User: A methionine lies among charged residues on a helix of my target, an N-acetyltransferase from Actinomycetota. What does a 73-residue minibinder need at this site?

Target: MTWPHVDPSAVPAPPRTDHFVLEPLRPEHAESDHVAWMSSIDHIRSTPGFGDGAWGPDSWPYEMSLDDNRRDLEMHWDEFQRGVAFAFTVLDPTDGDVIGCVYVDPDDGPLPEGDARGDVMVRSWTRASHAEIDGVLVDAVDRWLHDSWPVTQVRWPGRHRP

Starting binder: MSEELRERLRELLAERAGVTDVEIVQVGDRWVVYNVSAEDAKAVKKAFPPRPSLGITQWGKKHLFPEDLRLLD

In silico complex, binder last:
């Protein structure tokens, strides 16, 4: 599938559970987001789809300042508003702190041997302290994409889902 | 002035990476370059390796550059 855009106003309401709430990733999340992933770099590099993924060994996560992180979030929010890529922060419902992130992107990059190209490519991470919710997050996001988005095939790099 | 810098960045992309068919958008104090293909994105990454402290980062087919293009030298 070519991903030209999805109307941002028609983006389906993201899942809520007792474990997490998803919201569009915005620059105002930068402080909590920075704490979450900076404390979890090794953990995220071990999460399927990160580290030595499709874009090489020098891909995120790597250390950066809060200001640099905020600038990346400005890009993500601009893309969301333009309907060309959609990043969602994963928040702890009890305190609003960032505990993960979900990236829904066009699946137009390099395709690893054995993978089938999707209509979208999705990756997600949880911060190290919340590793136990990773499976719940992946399952909820996968269902949401299949049930609510105008897509048929969803590719999770490194997670080998049907 | 912004248009002049955008065209200068387009020239640098052509000269150093051989990439010409890109969309360049200003977001805050950074430029975002959207490459047409993964092949083009690889060429840009090779010519401009990620250096987050200088505002040079990469996300798939998109590359971010500092507003101050002198930092690319």
């Amino acid at each position: 599938m070519t991903w030209p855009h999805v109307d941002p106003s028609a983006v389906p309401a993201p899942p809520r559970t007792d474990h997490f709430v998803l919201e569009p990733l915005r620059p105002e999340h930068a402080e909590s987001d920075h704490v979450a992933w900076m404390s979890s770099i090794d953990h995220i590099r071990s999460t399927p789809g990160f580290g030595d993924g499709a874009w090489g060994p020098d891909s995120w996560p790597y250390e950066m300042s809060l200001d640099d992180n905020r600038r990346d979030l400005e890009m993500h929010w601009d893309e969301f508003q333009r309907g060309v890529a959609f990043a969602f922060t994963v928040l702890d419902p009890t305190d609003g702190d960032v505990i993960g992130c979900v990236y829904v992107d066009p699946d137009d990059g390099p395709l690893p041997e054995g993978d089938a190209r999707g209509d979208v490519m999705v990756r997600s991470w949880t911060r190290a302290s919340h590793a136990e919710i990773d499976g719940v997050l992946v399952d909820a996001v996968d269902r949401w994409l299949h049930d609510s988005w105008p897509v048929t095939q969803v590719r999770w790099p490194g997670r080998h889902r049907p | 002035m912004s248009e002049e810098l955008r065209e200068r960045l387009r020239e640098l992309l052509a000269e150093r990476a051989g990439v010409t068919d890109v969309e360049i958008v200003q977001v805050g104090d950074r430029w975002v370059v959207y490459n047409v293909s993964a092949e083009d994105a690889k060429a840009v990454k090779k010519a401009f390796p990620p250096r987050p402290s200088l505002g040079i980062t990469q996300w798939g087919k998109k590359h971010l550059f500092p507003e101050d293009l002198r930092l690319l030298d």

Model: We can compare each variant with the working design, the best one so far. All structures and effects on binding here are computed predictions, not measurements.

User: What does R30N+W59N do, on the binder's second and third strands?

Model: It is predicted to bind worse. In the starting binder, R30 rests against target R71 and forms a salt bridge with D72, while W59 nestles against target W60, M75 and H76. Asparagine offers neither the charge nor the broad ring, which may explain why the variant cannot be placed reliably. Either change could be responsible.

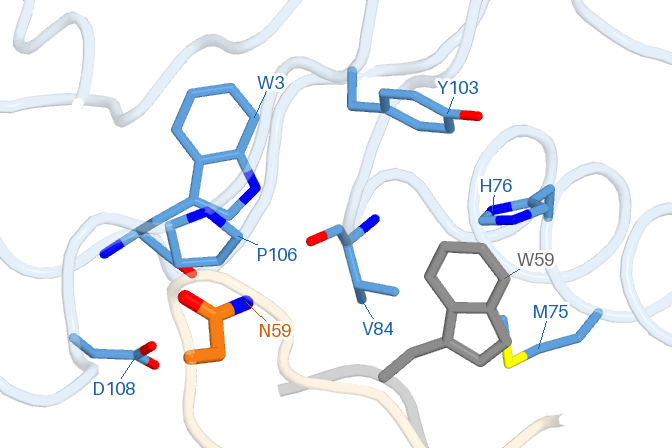
W59N laid onto the earlier pose near target M75, H76 and Y103, with the old side chain gray, the new one orange and target residues blue. The close-ups each come from a single predicted structure, whose polar contacts are dashed; only those that persist from model to model count as bonds in the text.

User: And K61R, in a binder loop?

Model: Predicted binding is about the same, so lysine stays. Both side chains lie against target W55 and form a salt bridge with D108, although arginine loses the close packing on D108. Either positive group seems adequate in this setting.

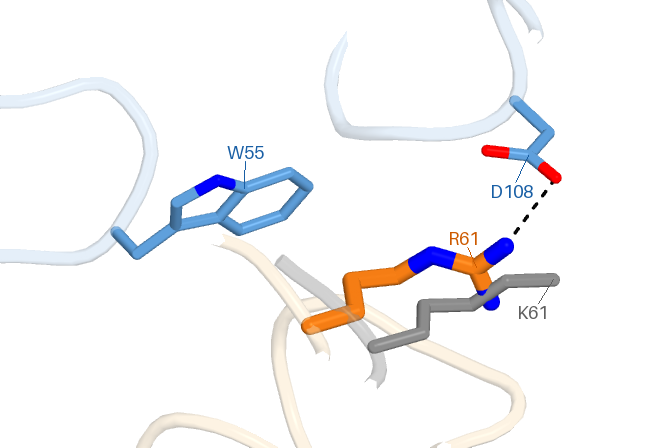
K61R beside target W55 and D108.

User: What about K45E, on the binder's second helix?

Model: This variant is predicted to bind worse, and its placement is uncertain. Binder K45 donates a hydrogen bond to the backbone of target W55. Glutamate cannot do that, and its negative charge may be unwelcome near target D58.

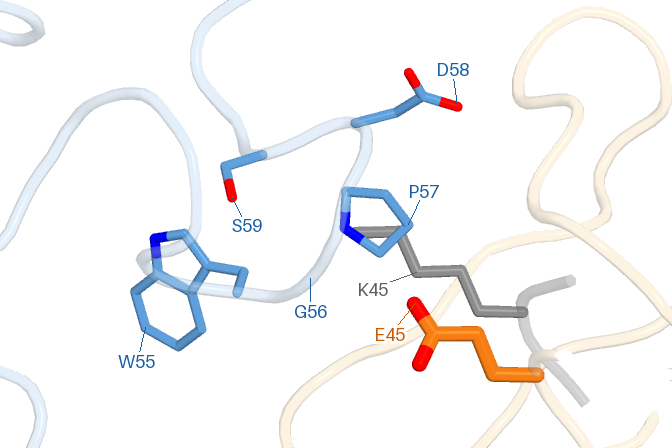
K45E with the target loop from W55 to S59.

User: How does Y34L+K62E fare, on the second and fourth strands?

Model: Worse binding is predicted. Binder Y34 hydrogen-bonds to target E79, while K62 forms a salt bridge with that glutamate and leans on target M75. The variant has no dependable pose, but removing a hydroxyl and reversing a charge plausibly leaves E79 facing repulsion where it had partners. The pair does not separate these effects.

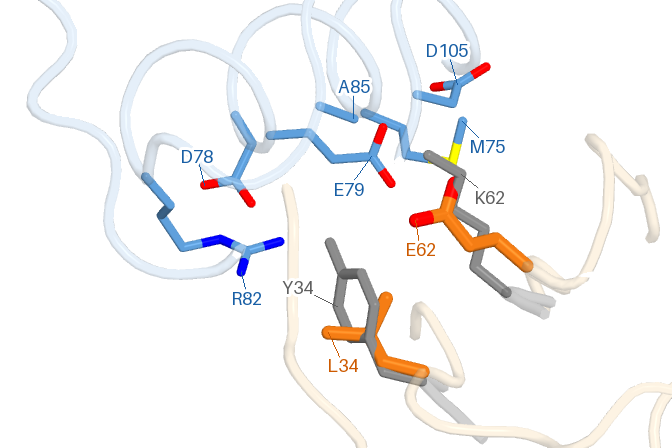
Y34L+K62E near target M75, E79, R82 and D105.

User: What happens with D29L, in the loop before the second strand?

Model: It is predicted to bind worse. In the starting design, binder D29 lies against target R71 and forms a salt bridge with it. Leucine cannot pair with a charge, a likely cost while that bridge is present, though no reliable pose shows where it goes.

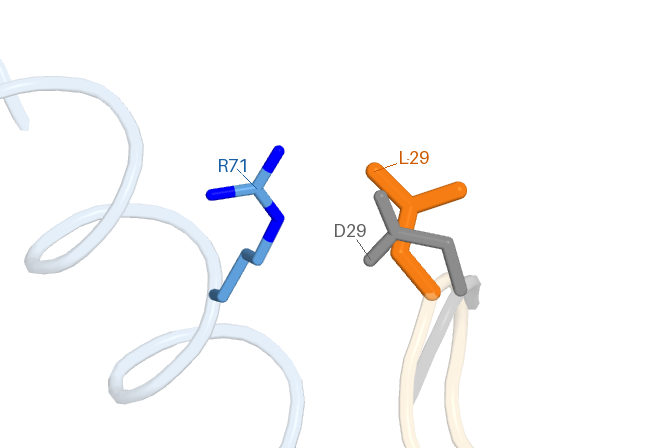
D29L laid onto the earlier pose beside target R71.

User: And Q58M, on the third strand?

Model: This one is predicted to bind better and becomes the working design. Binder Q58 rests on target W55, whereas methionine brushes lightly along target W55, D58, S59, W60 and Y62. A flexible, nonpolar chain may suit this aromatic-rich loop, but such faint contacts explain the gain only weakly.

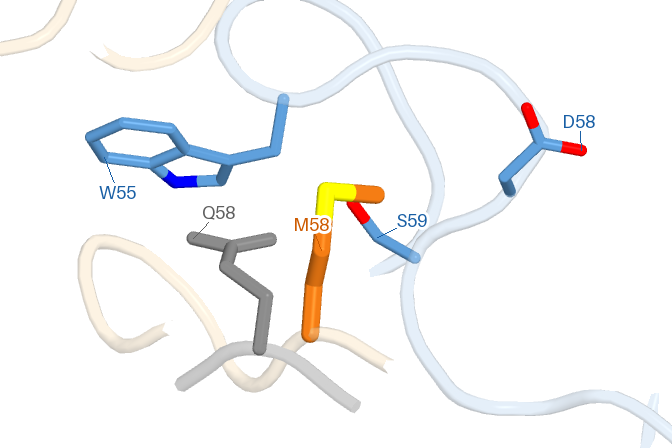
Q58M with target W55, D58 and S59.

User: What of M58E+G60M, in that strand and the following loop?

Model: The pair is predicted to bind far worse, with no trustworthy placement. Beforehand, binder M58 skims the target loop and G60 just grazes target W55. Glutamate might repel target D58, or methionine might crowd a turn suited to glycine; neither is isolated here.

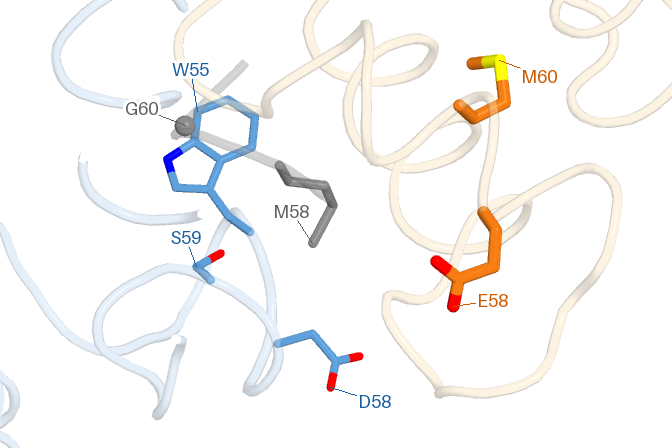
M58E+G60M laid onto the earlier pose near target W55, D58 and S59.

User: What does K61R do with Q58M in place?

Model: Here it is predicted to bind far worse. Arginine keeps the salt bridge to target D108 and adds a hydrogen bond to its backbone, but gives up lysine's packing on target W55. Elsewhere, binder Y34 loses a hydrogen bond to target R82. Those losses may contribute, suggesting that even a conservative change can disturb other parts of an interface.

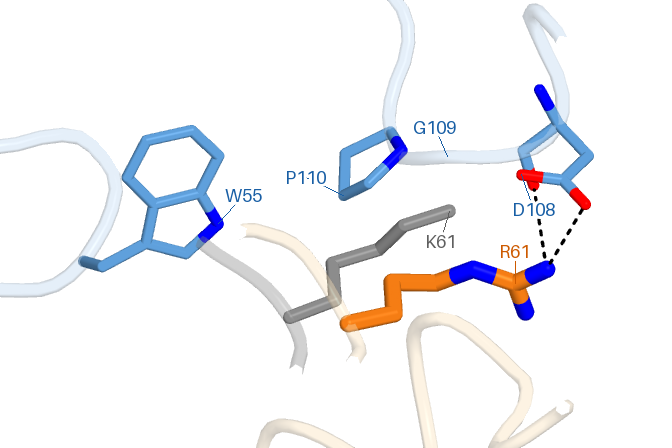
K61R with target W55, D108, G109 and P110.

User: How about R30E, on the second strand?

Model: Far worse binding is predicted. Binder R30 lies along target R71, hydrogen-bonds to its backbone and pairs with target D72. Glutamate instead sits near the like charge of target E74. The binder shifts, losing its D29 salt bridge to target R71 and its P50 contact with target D58. Repulsion from this acidic stretch of helix is a plausible cause.

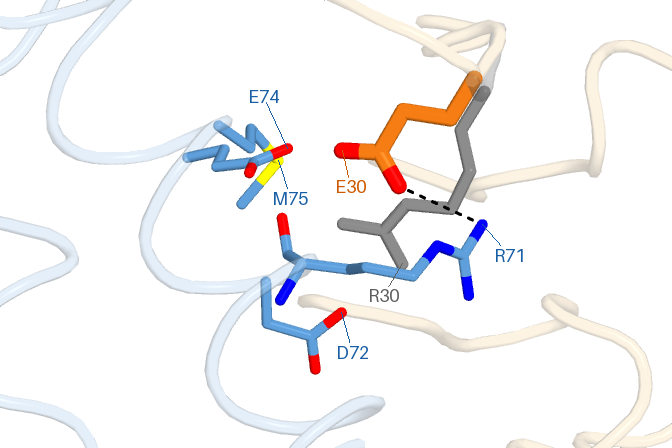
R30E among target R71, D72, E74 and M75.

User: And R30K+K62Q, on the second and fourth strands?

Model: Together they are predicted to bind far worse, and the pose is unresolved. Lysine keeps the charge at binder position 30 but may not reproduce arginine's contacts with target R71 and D72. Glutamine at 62 removes the charge that pairs with target E79. The blame cannot be divided from this variant.

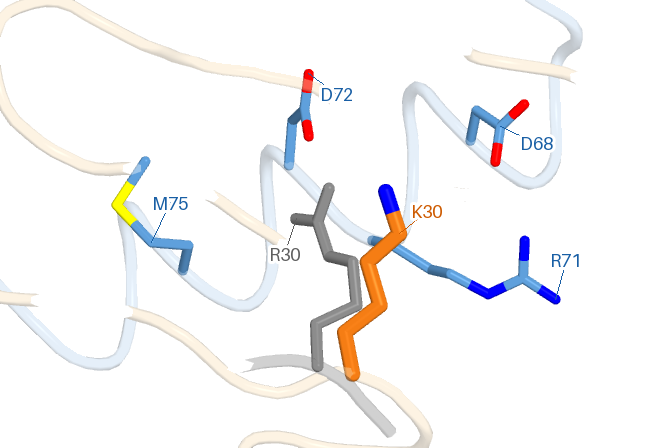
R30K near target D68, R71, D72 and M75.

User: What comes of K45A+H63F, on the second helix and fourth strand?

Model: This variant is predicted to bind far better, and both changes join Q58M in the working design. Binder A45 still touches target D58, without lysine's salt bridge to it, and neither histidine nor phenylalanine at 63 has a lasting target contact. Elsewhere, binder P52 gains packing on target D68 and binder T57 on target D72, while binder A41 leaves target W55.

The local contacts do not explain the gain. Alanine favors helices and phenylalanine suits strands, so the binder may settle differently, but neither change can take the credit alone.

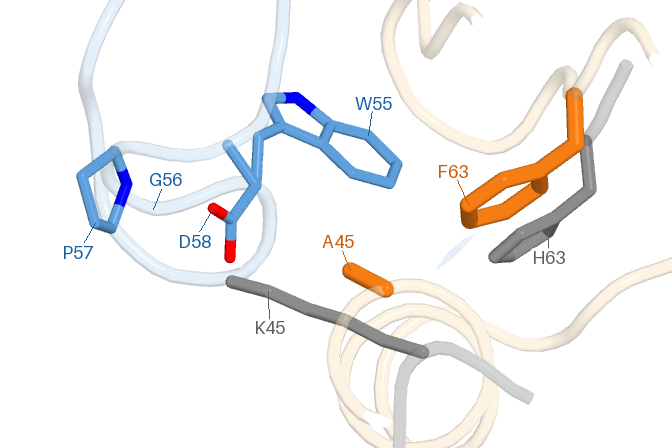
K45A+H63F with target W55, G56, P57 and D58.

User: What does K61R do on this background?

Model: Now it is predicted to bind better, and it is carried forward. Arginine retains the salt bridge to target D108 and loses lysine's contact with target W55, so the contacts offer no clear reason. The same change has now been neutral, very harmful and helpful, which suggests that its value depends on the surrounding design.

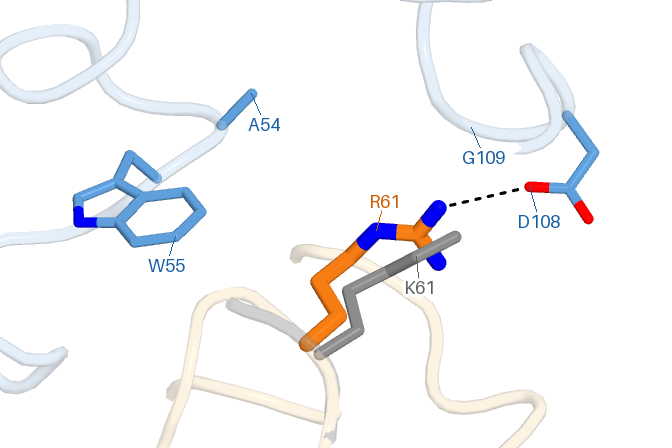
K61R near target A54, W55, D108 and G109.

User: And G60I, next to it in the loop?

Model: It is predicted to bind far worse, without a reliable pose. The backbone of binder G60 hydrogen-bonds to target S59. Glycine allows tight turns and close approach, and a branched isoleucine probably hinders both. That reading also fits the earlier variant containing G60M.

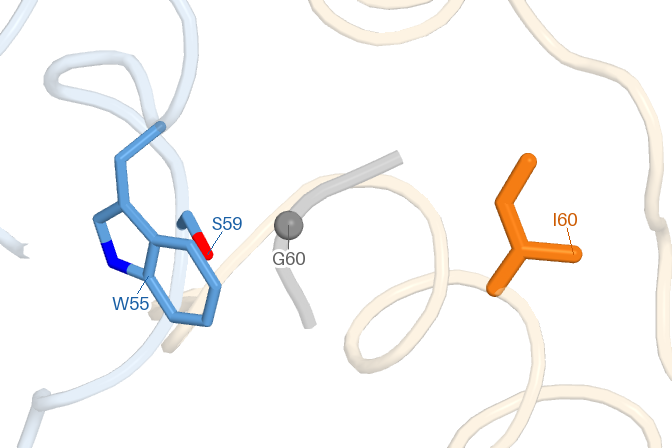
G60I laid onto the earlier pose beside target W55 and S59.

User: How does R30Y compare, on the second strand?

Model: Predicted binding is essentially unchanged, so R30 stays. Tyrosine gives up the salt bridge to target D72 but avoids placing a positive charge beside target R71. It lies against target R71 and E74 and hydrogen-bonds to the backbones of R71 and M75.

Other contacts trade off too. Binder P52 gains a backbone hydrogen bond to target R71, and binder D29 escapes the like charge of target E74, while binder V27 and T57 lose their packing on target E74 and D72, respectively. Gains and losses apparently balance.

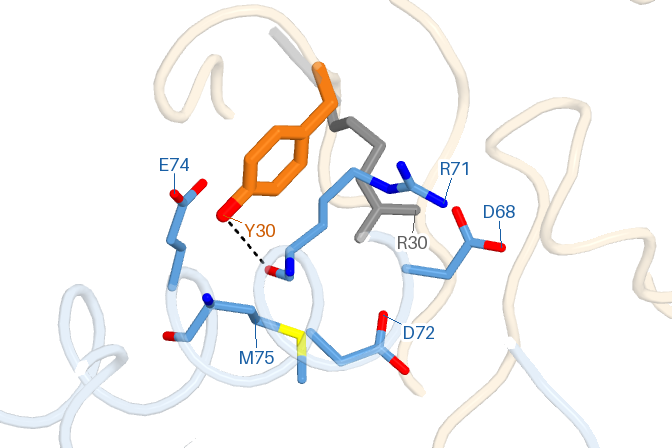
R30Y among target R71, D72, E74 and M75.

User: What about D29E, in the neighboring loop?

Model: It is predicted to bind about as well and is not kept. In the working design, binder D29 sits near the like charge of target E74, with no bridge to R71. Glutamate makes no steady contact, and any relief may be offset by binder R30 losing its packing and hydrogen bond with target R71.

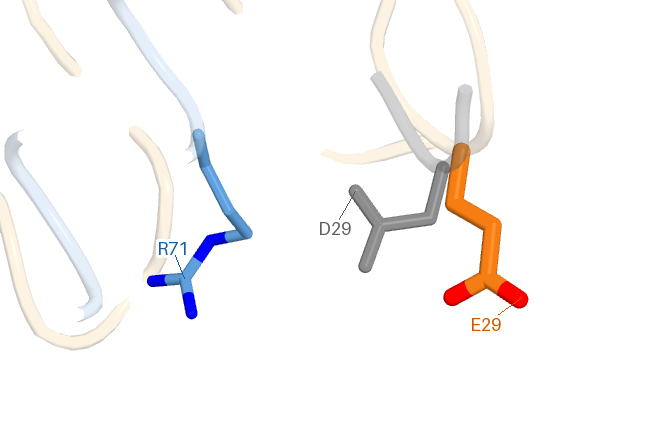
D29E beside target R71.

User: And D29L on this working design?

Model: The prediction is again level, so D29 remains. Leucine removes the charge near target E74 without finding a lasting partner, and binder R30 loses the same contacts with target R71. The earlier cost of D29L probably reflects a salt bridge that is no longer there to lose.

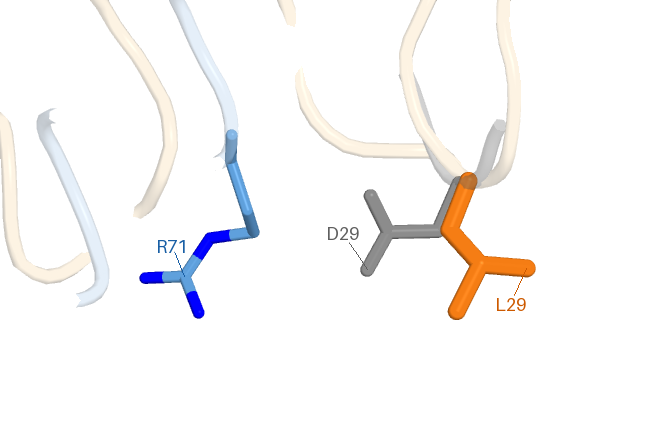
D29L beside target R71.

User: What does K62M do, on the fourth strand?

Model: It is predicted to bind far worse. Methionine preserves lysine's packing against target M75 and E79 but cannot form its salt bridges to target E79 and D105. Binder V27 also loses contact with target E74, and binder W59 with target M75. Since a similarly shaped side chain does not suffice, the positive charge appears to be what matters.

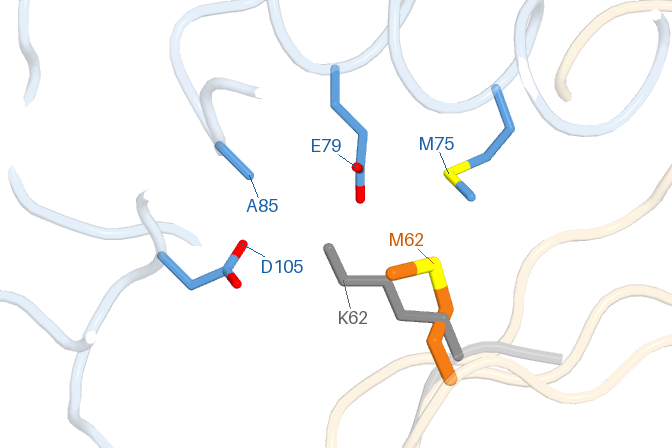
K62M with target M75, E79, A85 and D105.

User: And Y34L alone, on the second strand?

Model: Far worse binding is predicted. Binder Y34 rests on target E79 and hydrogen-bonds to both E79 and R82, whereas leucine has no steady hold on the target. Binder T57 also loses its hydrogen bond and packing with target D72. Binder R61 gains contact with target W55 and binder D29 moves clear of target E74, but these apparently cannot replace tyrosine's reach and hydroxyl.

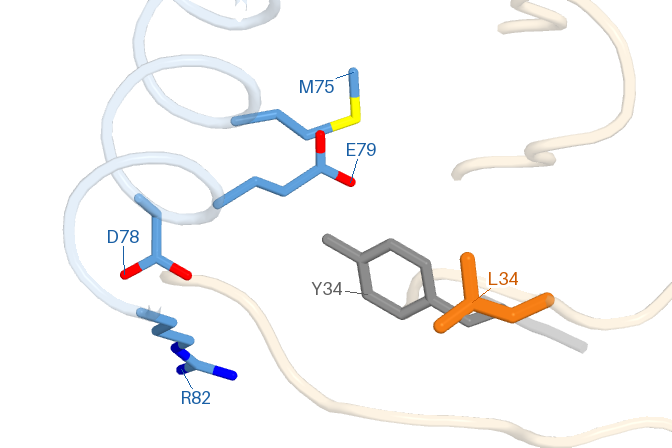
Y34L near target M75, D78, E79 and R82.

User: Which design comes out best overall?

Model: The one carrying K45A+Q58M+K61R+H63F. It is predicted to bind far better than the start, with a confidently modelled interface.

Final binder: MSEELRERLRELLAERAGVTDVEIVQVGDRWVVYNVSAEDAKAVAKAFPPRPSLGITMWGRKFLFPEDLRLLD

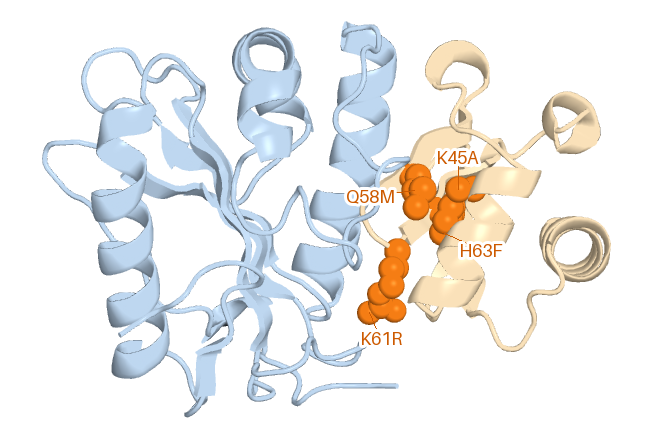
The whole final complex, with the target pale blue, the binder pale orange and side chains that differ from the start as orange spheres.

User: So what does this target want from a binder?

Model: The predictions favor a nonpolar center with polar partners around it. Binder V32, W59 and L64 cover target M75, and W59 also reaches target W55, W60, H76 and Y103. A large aromatic looks suitable there, although no variant changes it alone. The clearest needs lie around target E79: tyrosine at binder position 34 for hydrogen bonds, and a positive side chain at 62 that also reaches target D105.

Along the target's loops, the predictions favor methionine at binder position 58, glycine at 60 and a positive residue at 61 facing target D108, with arginine preferred only once A45 and F63 are present. Those two are supported as a pair. Binder position 30 accepts arginine or tyrosine against target R71, and 29 appears tolerant once its salt bridge is gone.

They argue against acidic side chains at binder positions 30 and 45, bulk at 60, and removing the tyrosine at 34 or the charge at 62. They also favor rechecking a change whenever the design around it moves.